Fitting a nanobody to a putative gamma-glutamylcyclotransferase

The site on this target, a putative gamma-glutamylcyclotransferase from Hellea balneolensis, poses a mixed chemical problem. Its strands and loops place nonpolar side chains beside charged ones, with glycines leaving stretches of backbone accessible. A binder must cover the greasy parts without burying polar groups unpaired. Every structure and outcome here comes from computational prediction, and none from an assay.

Target: MSGHYENTAFAMPALGAPKMAKPDNSATRLFVYGTLAPGEENHHIMDGMRGEWKPAHVNGRRMDSGWGVQNRHPGFIPDAKAEPVRGLVFISDDLPQNWARLDRFEGADYHREPVVATLEDGNTVNAQIYRVFVSKRKH

Starting nanobody: EVQLVESGGGLVQAGESLRLSCAASGSNIAFLPVGWYRQPPGKQREGVAAINFFDNITYAESVKGRFAISKANAKNTVYLQMNSLRPEDTAVYYCKVTTGRKTYWGQGTQVTVSS

The predicted pose of the binder on its target:
């Protein structure tokens, strides 16, 4: 049970959807609600990826701190029934070759998963998000 | 490319108010960090107020309770409301916007507060 920080949760997706199914387009989009955003503390981690940033929102709960180094960084818990929360979607064809690096940067407190983000024009897109989980000792 | 034009400076008496404007073009500042800085005579440029995309606001201690930063996203403009002005607020005031890794400054607007 002793864990290495090895990302061994690799599962080969056996999608099998041949025709009009494009690959999950969330692989080229990241919803950002914290320090990776333009002008923020860790935006430099996004260097080397070409793309664009669009305002968006995702339903859920954003907390200002409690995660990351010294618990100073924000967290997000997606919840389709919760209120919309503003953020930014980074759209880049360079993301697929950078997910492993971004996963390592985000570390053990953050978990990447798909979400639905709503753009300013009302259209929705699939994106990835680095979410958190609240401690089980929270009462 | 972002261009910033400050306006609203001038000569006022201590205790009066001024409202500075920074009109931006070339980018939508609604989702960018924006700030006001000032350079008093003979001194280095110092931060005054800032607001980011997530609406987190910071102020220099010397202006807290007297100055208020705000955005008017429909006008692509950021404001600095300056109340209860003091002679030590005399400075050239600059608007700053950060996009990705680039920082843009306006030309500045002079504020002079006479006693």
């Amino acid at each position: 049970m002793s864990g290495h920080y090895e990302n061994t949760a690799f599962a080969m997706p056996a999608l099998g959807a041949p025709k009009m199914a494009k690959p999950d387009n969330s692989a080229t989009r990241l919803f950002v609600y914290g320090t990776l955003a333009p002008g923020e503390e860790n935006h430099h981690i996004m260097d080397g990826m070409r793309g664009e940033w669009k305002p968006a929102h995702v339903n859920g709960r954003r907390m200002d701190s409690g995660w990351g180094v010294q618990n100073r960084h924000p967290g997000f818990i997606p919840d389709a029934k919760a209120e919309p929360v503003r953020g930014l979607v980074f759209i880049s064809d360079d993301l697929p070759q950078n997910w492993a690096r971004l996963d390592r940067f985000e570390g053990a407190d953050y978990h990447r998963e798909p979400v639905v983000a709503t753009l300013e024009d009302g259209n929705t897109v699939n994106a990835q998000i680095y979410r958190v989980f609240v401690s089980k000792r929270k009462h | 490319e972002v261009q910033l034009v400050e306006s609203g400076g001038g000569l006022v008496q201590a205790g009066e108010s001024l409202r500075l404007s920074c009109a931006a073009s070339g980018s939508n500042i609604a989702f960018l960090p924006v700030g006001w800085y000032r350079q008093p005579p003979g001194k280095q440029r110092e931060g005054v107020a800032a607001i980011n995309f997530f609406d987190n606001i910071t102020y220099a201690e010397s202006v807290k309770g007297r100055f208020a930063i705000s955005k008017a996203n429909a006008k692509n403009t950021v404001y600095l409301q300056m109340n209860s002005l003091r002679p030590e607020d005399t400075a050239v005031y600059y608007c700053k916007v950060t996009t990705g890794r680039k920082t843009y400054w306006g030309q500045g607007t002079q504020v002079t507060v006479s006693s």

Numbering is sequential along each chain and follows no antibody scheme. Replacements are always in the binder, and each variant is made from, and compared with, the running best, initially the starting nanobody.

1. Does the N56R variant enhance predicted binding to the target? Result: No, predicted binding is essentially unaltered. Neither asparagine nor arginine at this CDR2 position makes a steady target contact, so the added charge apparently finds no partner in this pose. The starting design remains the running best.

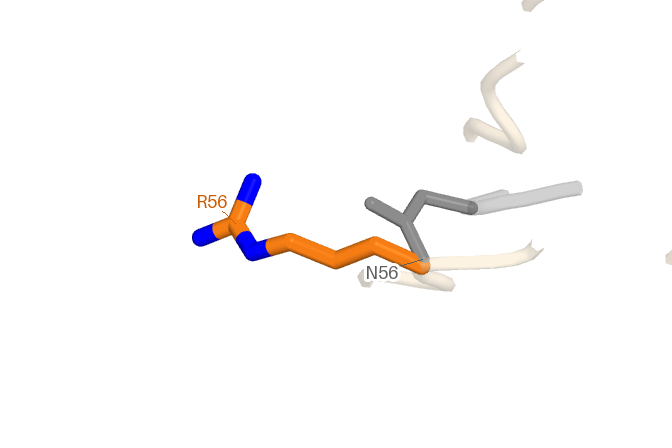
N56R, in the close-up colours of gray for the old side chain, orange for the new and blue for target residues, none of which is near enough to appear here. The close-ups each come from a single predicted structure, whose polar contacts are dashed; the text counts only contacts that most of the models share.

2. Does modelled binding get worse or better with the F54S variant? Result: Worse, most likely. In CDR2, Phe54 rests against the target's Tyr33, Gly34, Ala37 and Glu40. With serine, the model cannot place the binder confidently. A small polar side chain probably cannot stand in for a ring that covers so much surface, and the replacement is dropped.

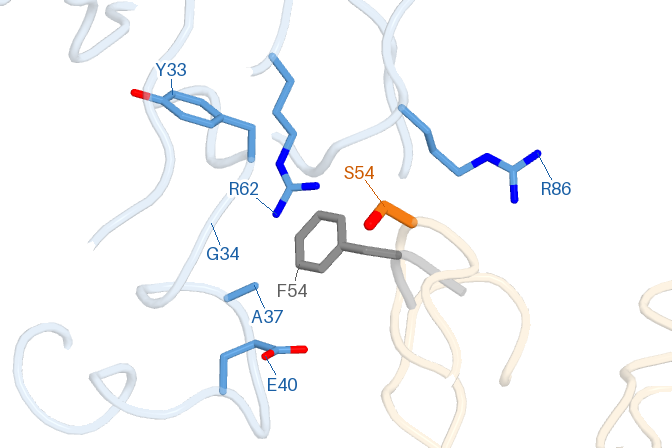
F54S, with target residues including Tyr33, Gly34, Ala37 and Glu40.

3. Is it fair to say that the F53Y variant outperforms the running best in predicted binding? Result: Yes, it does. Phe53, in CDR2, lies against the target's Arg86, Gly87 and Leu88 and forms a backbone hydrogen bond with Arg86. Tyrosine keeps all of this and adds a hydrogen bond to the backbone of Gly87. Its hydroxyl is the only chemical difference, so that bond likely explains the gain. This variant becomes the running best.

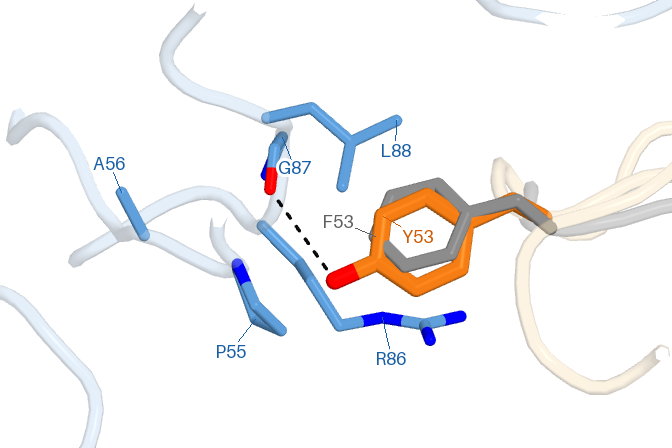
F53Y beside the target's Pro55, Arg86, Gly87 and Leu88.

4. Is the L32W/F54P/N56S/G100L variant expected to bind less or more avidly than the running best? Result: Far less avidly, by prediction, and no reliable pose emerges. Leu32 in CDR1, Asn56 in CDR2 and Gly100 in CDR3 only graze the target, whereas Phe54 now covers its Val32, Tyr33, Gly34, Ala37 and Gly87. Trading that ring for a backbone-constraining proline is a plausible cause, but the four effects cannot be separated. None is kept.

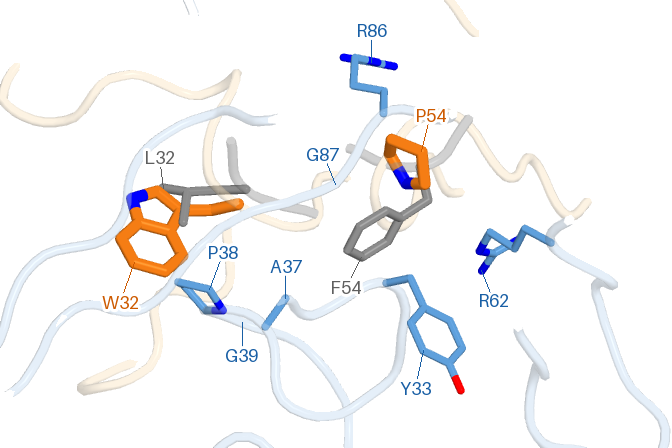
F54P and L32W laid onto the earlier pose, with target residues including Tyr33, Ala37, Pro38 and Gly87.

5. Does the Y53W variant improve computed binding? Result: No, computed binding falls sharply. Tyr53 fits against the target's Arg86 to Leu88 stretch with two hydrogen bonds, while tryptophan yields no dependable pose. Its double ring may be too wide, and its hydrogen-bond donor sits elsewhere than tyrosine's hydroxyl. Tyr53 stays.

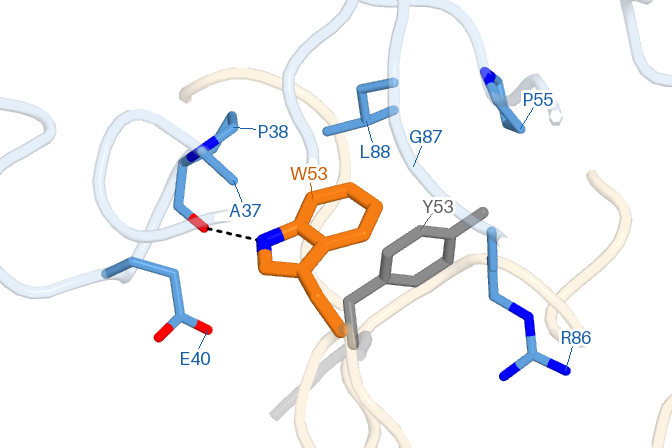
Y53W, with target residues including Pro55, Arg86, Gly87 and Leu88.

6. With the Y53R variant, does predicted binding get worse or better? Result: Much worse, most likely, with no settled placement for the binder. Arginine can donate hydrogen bonds, but it lacks the ring that tyrosine lays against the target's Gly87 and Leu88. It would also bring positive charge near the target's Arg86. Either could account for the loss, and the variant is set aside.

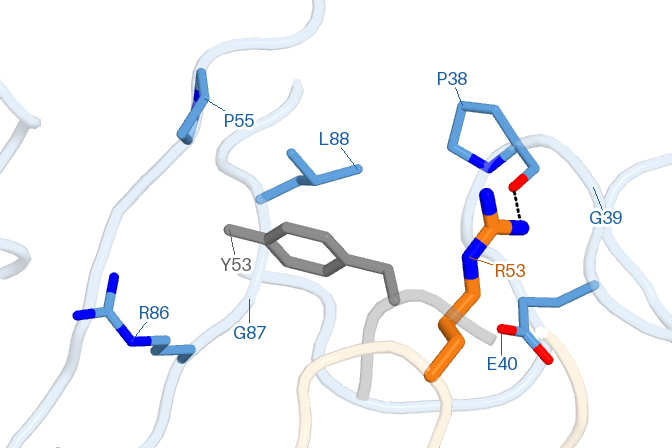
Y53R, with target residues including Glu40, Arg86, Gly87 and Leu88.

7. Can the P33Y variant be said to outperform the running best in modelled binding? Result: No, it underperforms by a wide margin. Pro33, in CDR1, sits against the target's Gly39, and with tyrosine the docking becomes uncertain. This particular pose may depend on proline's compact shape or its hold on the loop, although the contacts do not establish that. Pro33 stays.

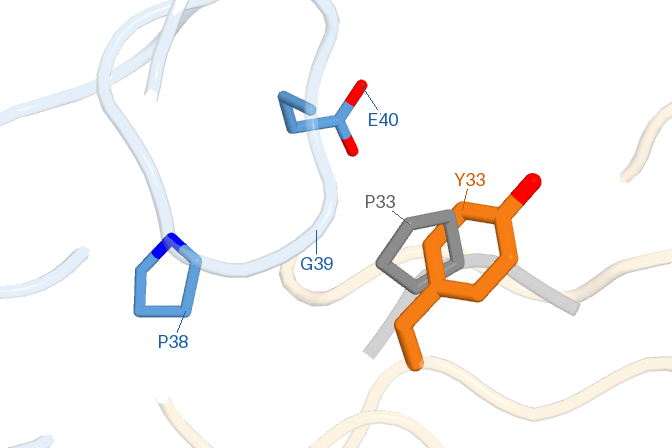
P33Y next to the target's Pro38, Gly39 and Glu40.

8. Should the P33I variant bind less or more avidly than the running best? Result: Far less avidly, the model predicts. Isoleucine is nonpolar and smaller than tyrosine, yet it too gives no trustworthy pose in place of proline's contact with the target's Gly39. The contacts leave the cause open, and the running best is unchanged.

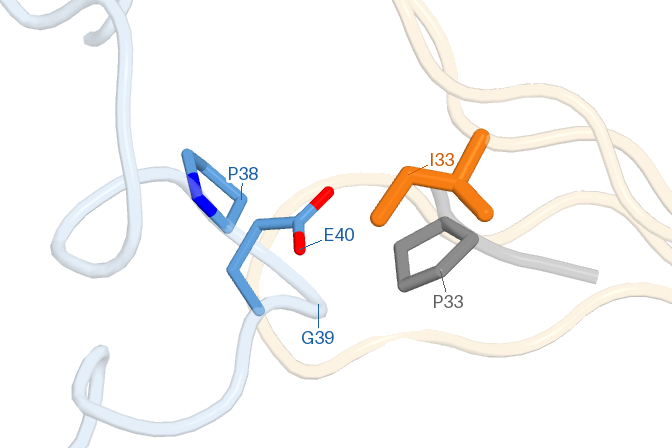
P33I next to the target's Pro38, Gly39 and Glu40.

9. Does the Y53H variant strengthen predicted binding? Result: No, it is predicted to weaken binding greatly, and the binder's position becomes uncertain. Histidine offers a flat ring, but a smaller, more polar one. It probably covers the target's Leu88 less well and falls short of the Gly87 backbone that tyrosine reaches. Tyr53 is retained.

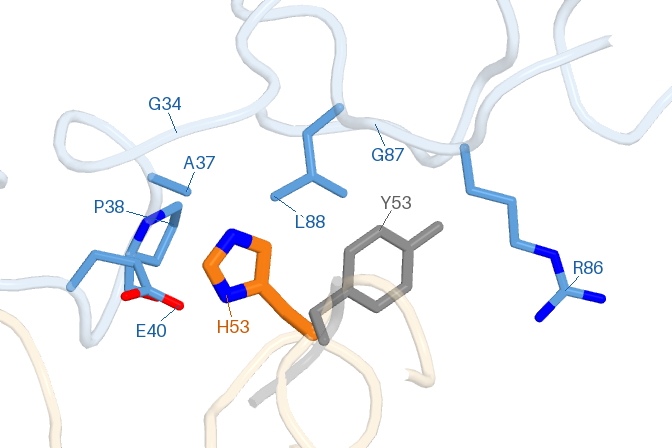
Y53H, with target residues including Ala37, Arg86, Gly87 and Leu88.

10. Is binding expected to get worse or better with the L32D variant? Result: Far worse, most likely. Leu32 in CDR1 only brushes the target's Pro38, yet aspartate leaves no convincing pose. So slight a contact does not explain the loss. Leucine may support the loop, or a carboxylate may be costly to bury here. The replacement is discarded.

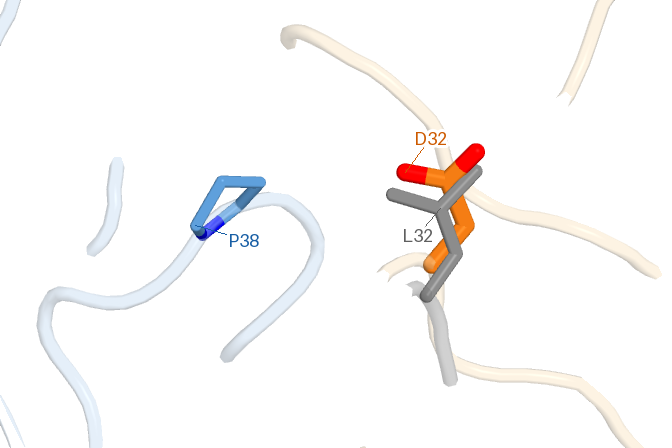
L32D laid onto the earlier pose, near the target's Pro38.

11. Is it accurate to say that the Y53L variant beats the running best in computed binding? Result: No, it falls far behind, with no reliable docking. Leucine is hydrophobic, but it has neither a flat face for the target's Arg86 to Leu88 stretch nor a hydroxyl for Gly87. Taken together, the replacements here suggest a need for a six-membered aromatic ring. Tyr53 stays.

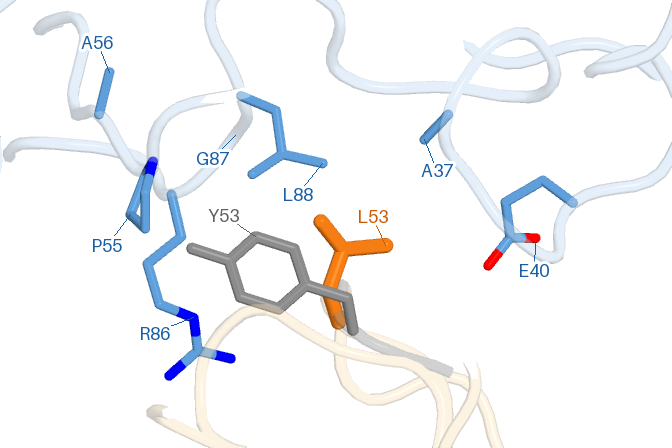
Y53L, with target residues including Pro55, Arg86, Gly87 and Leu88.

12. Is the I29S variant predicted to bind less or more avidly than the running best? Result: More avidly, in the model. Neither side chain at this CDR1 position steadily touches the target, so the effect appears indirect. The binder's Phe31 gains packing against the target's Trp53 and Leu88, suggesting that serine lets the loop settle differently. The gain comes even though the binder's Thr98 loses the target's Gly39 and its framework Lys71 approaches the like-charged target Arg86. This variant becomes the running best.

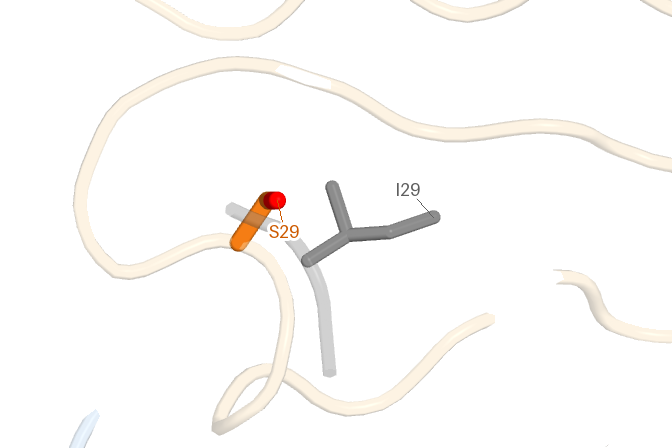
I29S, with no target residue near enough to be drawn.

13. With Ser29 in place, does the P33I variant enhance modelled binding? Result: No, modelled binding is about the same. The pose shifts, and Ile33 meets the target's Pro38 where proline met Gly39. The binder's Phe31 loses the target's Trp53, Pro55 and Leu88. In exchange, its Ala30 packs against Pro55, its Leu32 against Trp53, and its Asn52 hydrogen-bonds to the Pro38 backbone. These trades seem to cancel, and the variant is not adopted. Only Ser29 distinguishes it from variant 8, so tolerance for isoleucine evidently depends on the rest of CDR1.

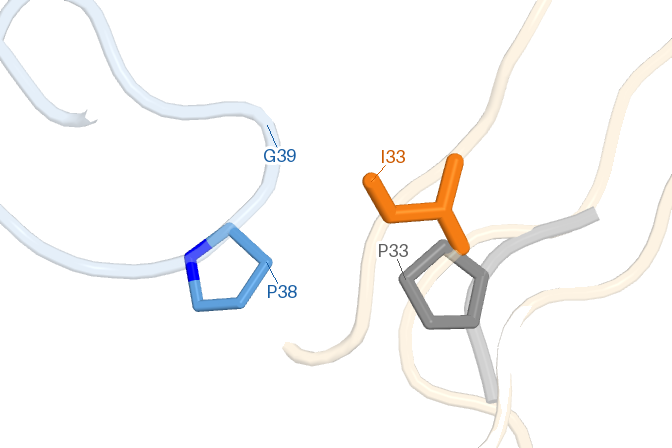
P33I, with the old binder laid onto the new pose beside the target's Pro38 and Gly39.

14. Does predicted binding get worse or better with the P33I/N56R/T99Y/R101S variant? Result: Better, most likely. The pose shifts, with Ile33 against the target's Pro38 and Leu32 against its Trp53, while the binder's Phe31 again loses its packing. Asn56 only grazed the target's Arg62 and Asp64, but Arg56 lies along its Glu40 and forms a salt bridge. The binder's Ser29 and the backbone of its Ala30 gain hydrogen bonds to the target's Glu120.

In CDR3, Tyr99 has no steady contact where threonine brushed the target's His43. Ser101 gives up arginine's salt bridge to the target's Asp47 and just skims Gly51 and Glu52. The new polar pairings plausibly outweigh that loss, but no single replacement can take the credit. All four carry forward into the running best.

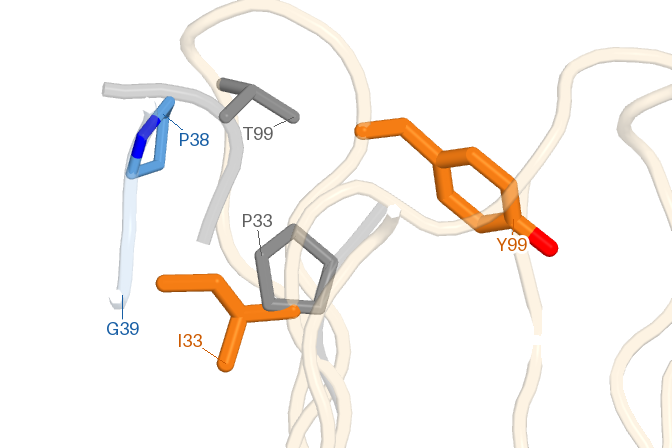
P33I and T99Y, with the old binder laid onto the new pose beside the target's Pro38 and Gly39.

15. Is it fair to say that the S29I variant surpasses the running best in predicted binding? Result: No, it is far poorer and has no dependable pose. Isoleucine's side chain cannot make the hydrogen bond that Ser29 now offers the target's Glu120. Serine was already favored before that bond appeared, so loop shape probably matters too. Ser29 stays.

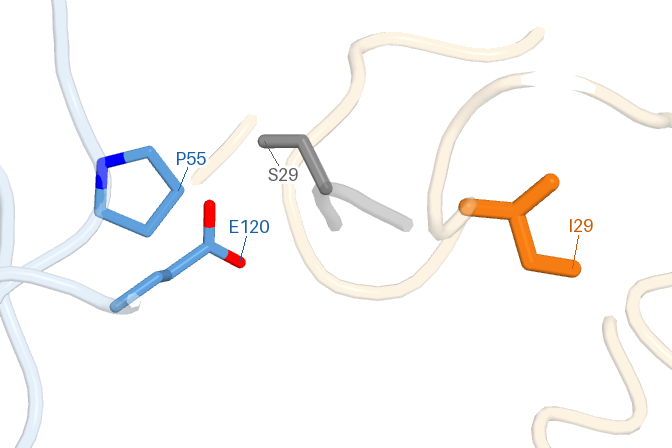
S29I laid onto the earlier pose, near the target's Pro55 and Glu120.

16. Is the A30I/I33G/Y53F/I57P variant expected to bind less or more avidly than the running best? Result: Far less avidly, by prediction. Ile30 keeps the backbone hydrogen bond to the target's Glu120 and adds packing against Pro55, but Gly33 loses the target's Pro38. Phe53 keeps its packing and its bond to the target's Arg86 while giving up the bond to Gly87. Position 57 in CDR2 makes no steady contact either way, and the binder's Phe54 loses the target's Leu88. The lost contacts may add up, though no one replacement can be blamed. None is kept.

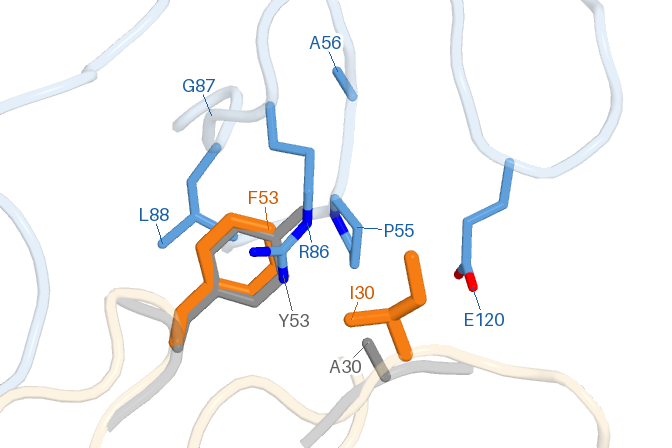
Y53F and A30I, with target residues including Pro55, Arg86, Gly87, Leu88 and Glu120.

The overall best is variant 14, which differs from the start by I29S/P33I/F53Y/N56R/T99Y/R101S. Its predicted binding is far better than the starting nanobody's, and its modelled interface is of moderate confidence.

Final nanobody: EVQLVESGGGLVQAGESLRLSCAASGSNSAFLIVGWYRQPPGKQREGVAAINYFDRITYAESVKGRFAISKANAKNTVYLQMNSLRPEDTAVYYCKVTYGSKTYWGQGTQVTVSS

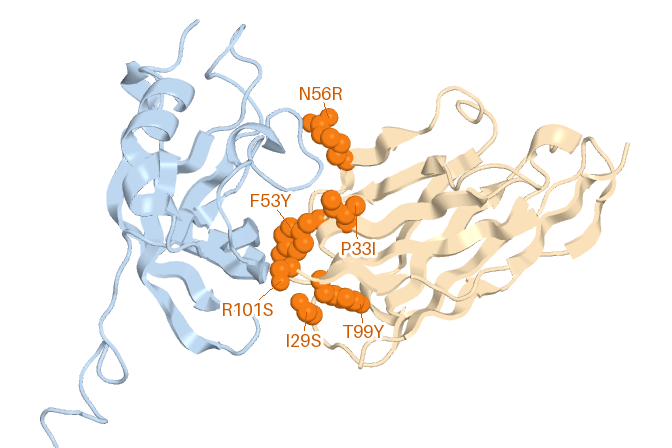
The whole final complex, with the target pale blue, the binder pale orange and the side chains that differ from the start as orange spheres.

For this target, the predictions favor an interface carried by CDR1 and CDR2, centred on two aromatic rings. Tyrosine at binder position 53 covers the target's Pro55 and Arg86 to Leu88 and hydrogen-bonds to Gly87. Phenylalanine at 54 covers the target's Tyr33, Ala37, Gly87 and Leu88. Alongside them, nonpolar Leu32 meets the target's Trp53, Pro55 and Leu88, and Ile33 meets its Pro38.

Around this core, the predictions favor polar partners for the target's glutamates. Small, polar Ser29 and the Ala30 backbone serve Glu120, while Asn52 and Arg56 serve Glu40, with Asn52 also bonding to the Pro38 backbone. Ile33 and Arg56 earn their place only in combination, as neither helps alone.

The predictions argue against tryptophan, arginine, histidine or leucine at binder position 53, serine at 54, aspartate at 32 and isoleucine at 29. They also disfavor tyrosine or isoleucine at 33 while Ile29 remains.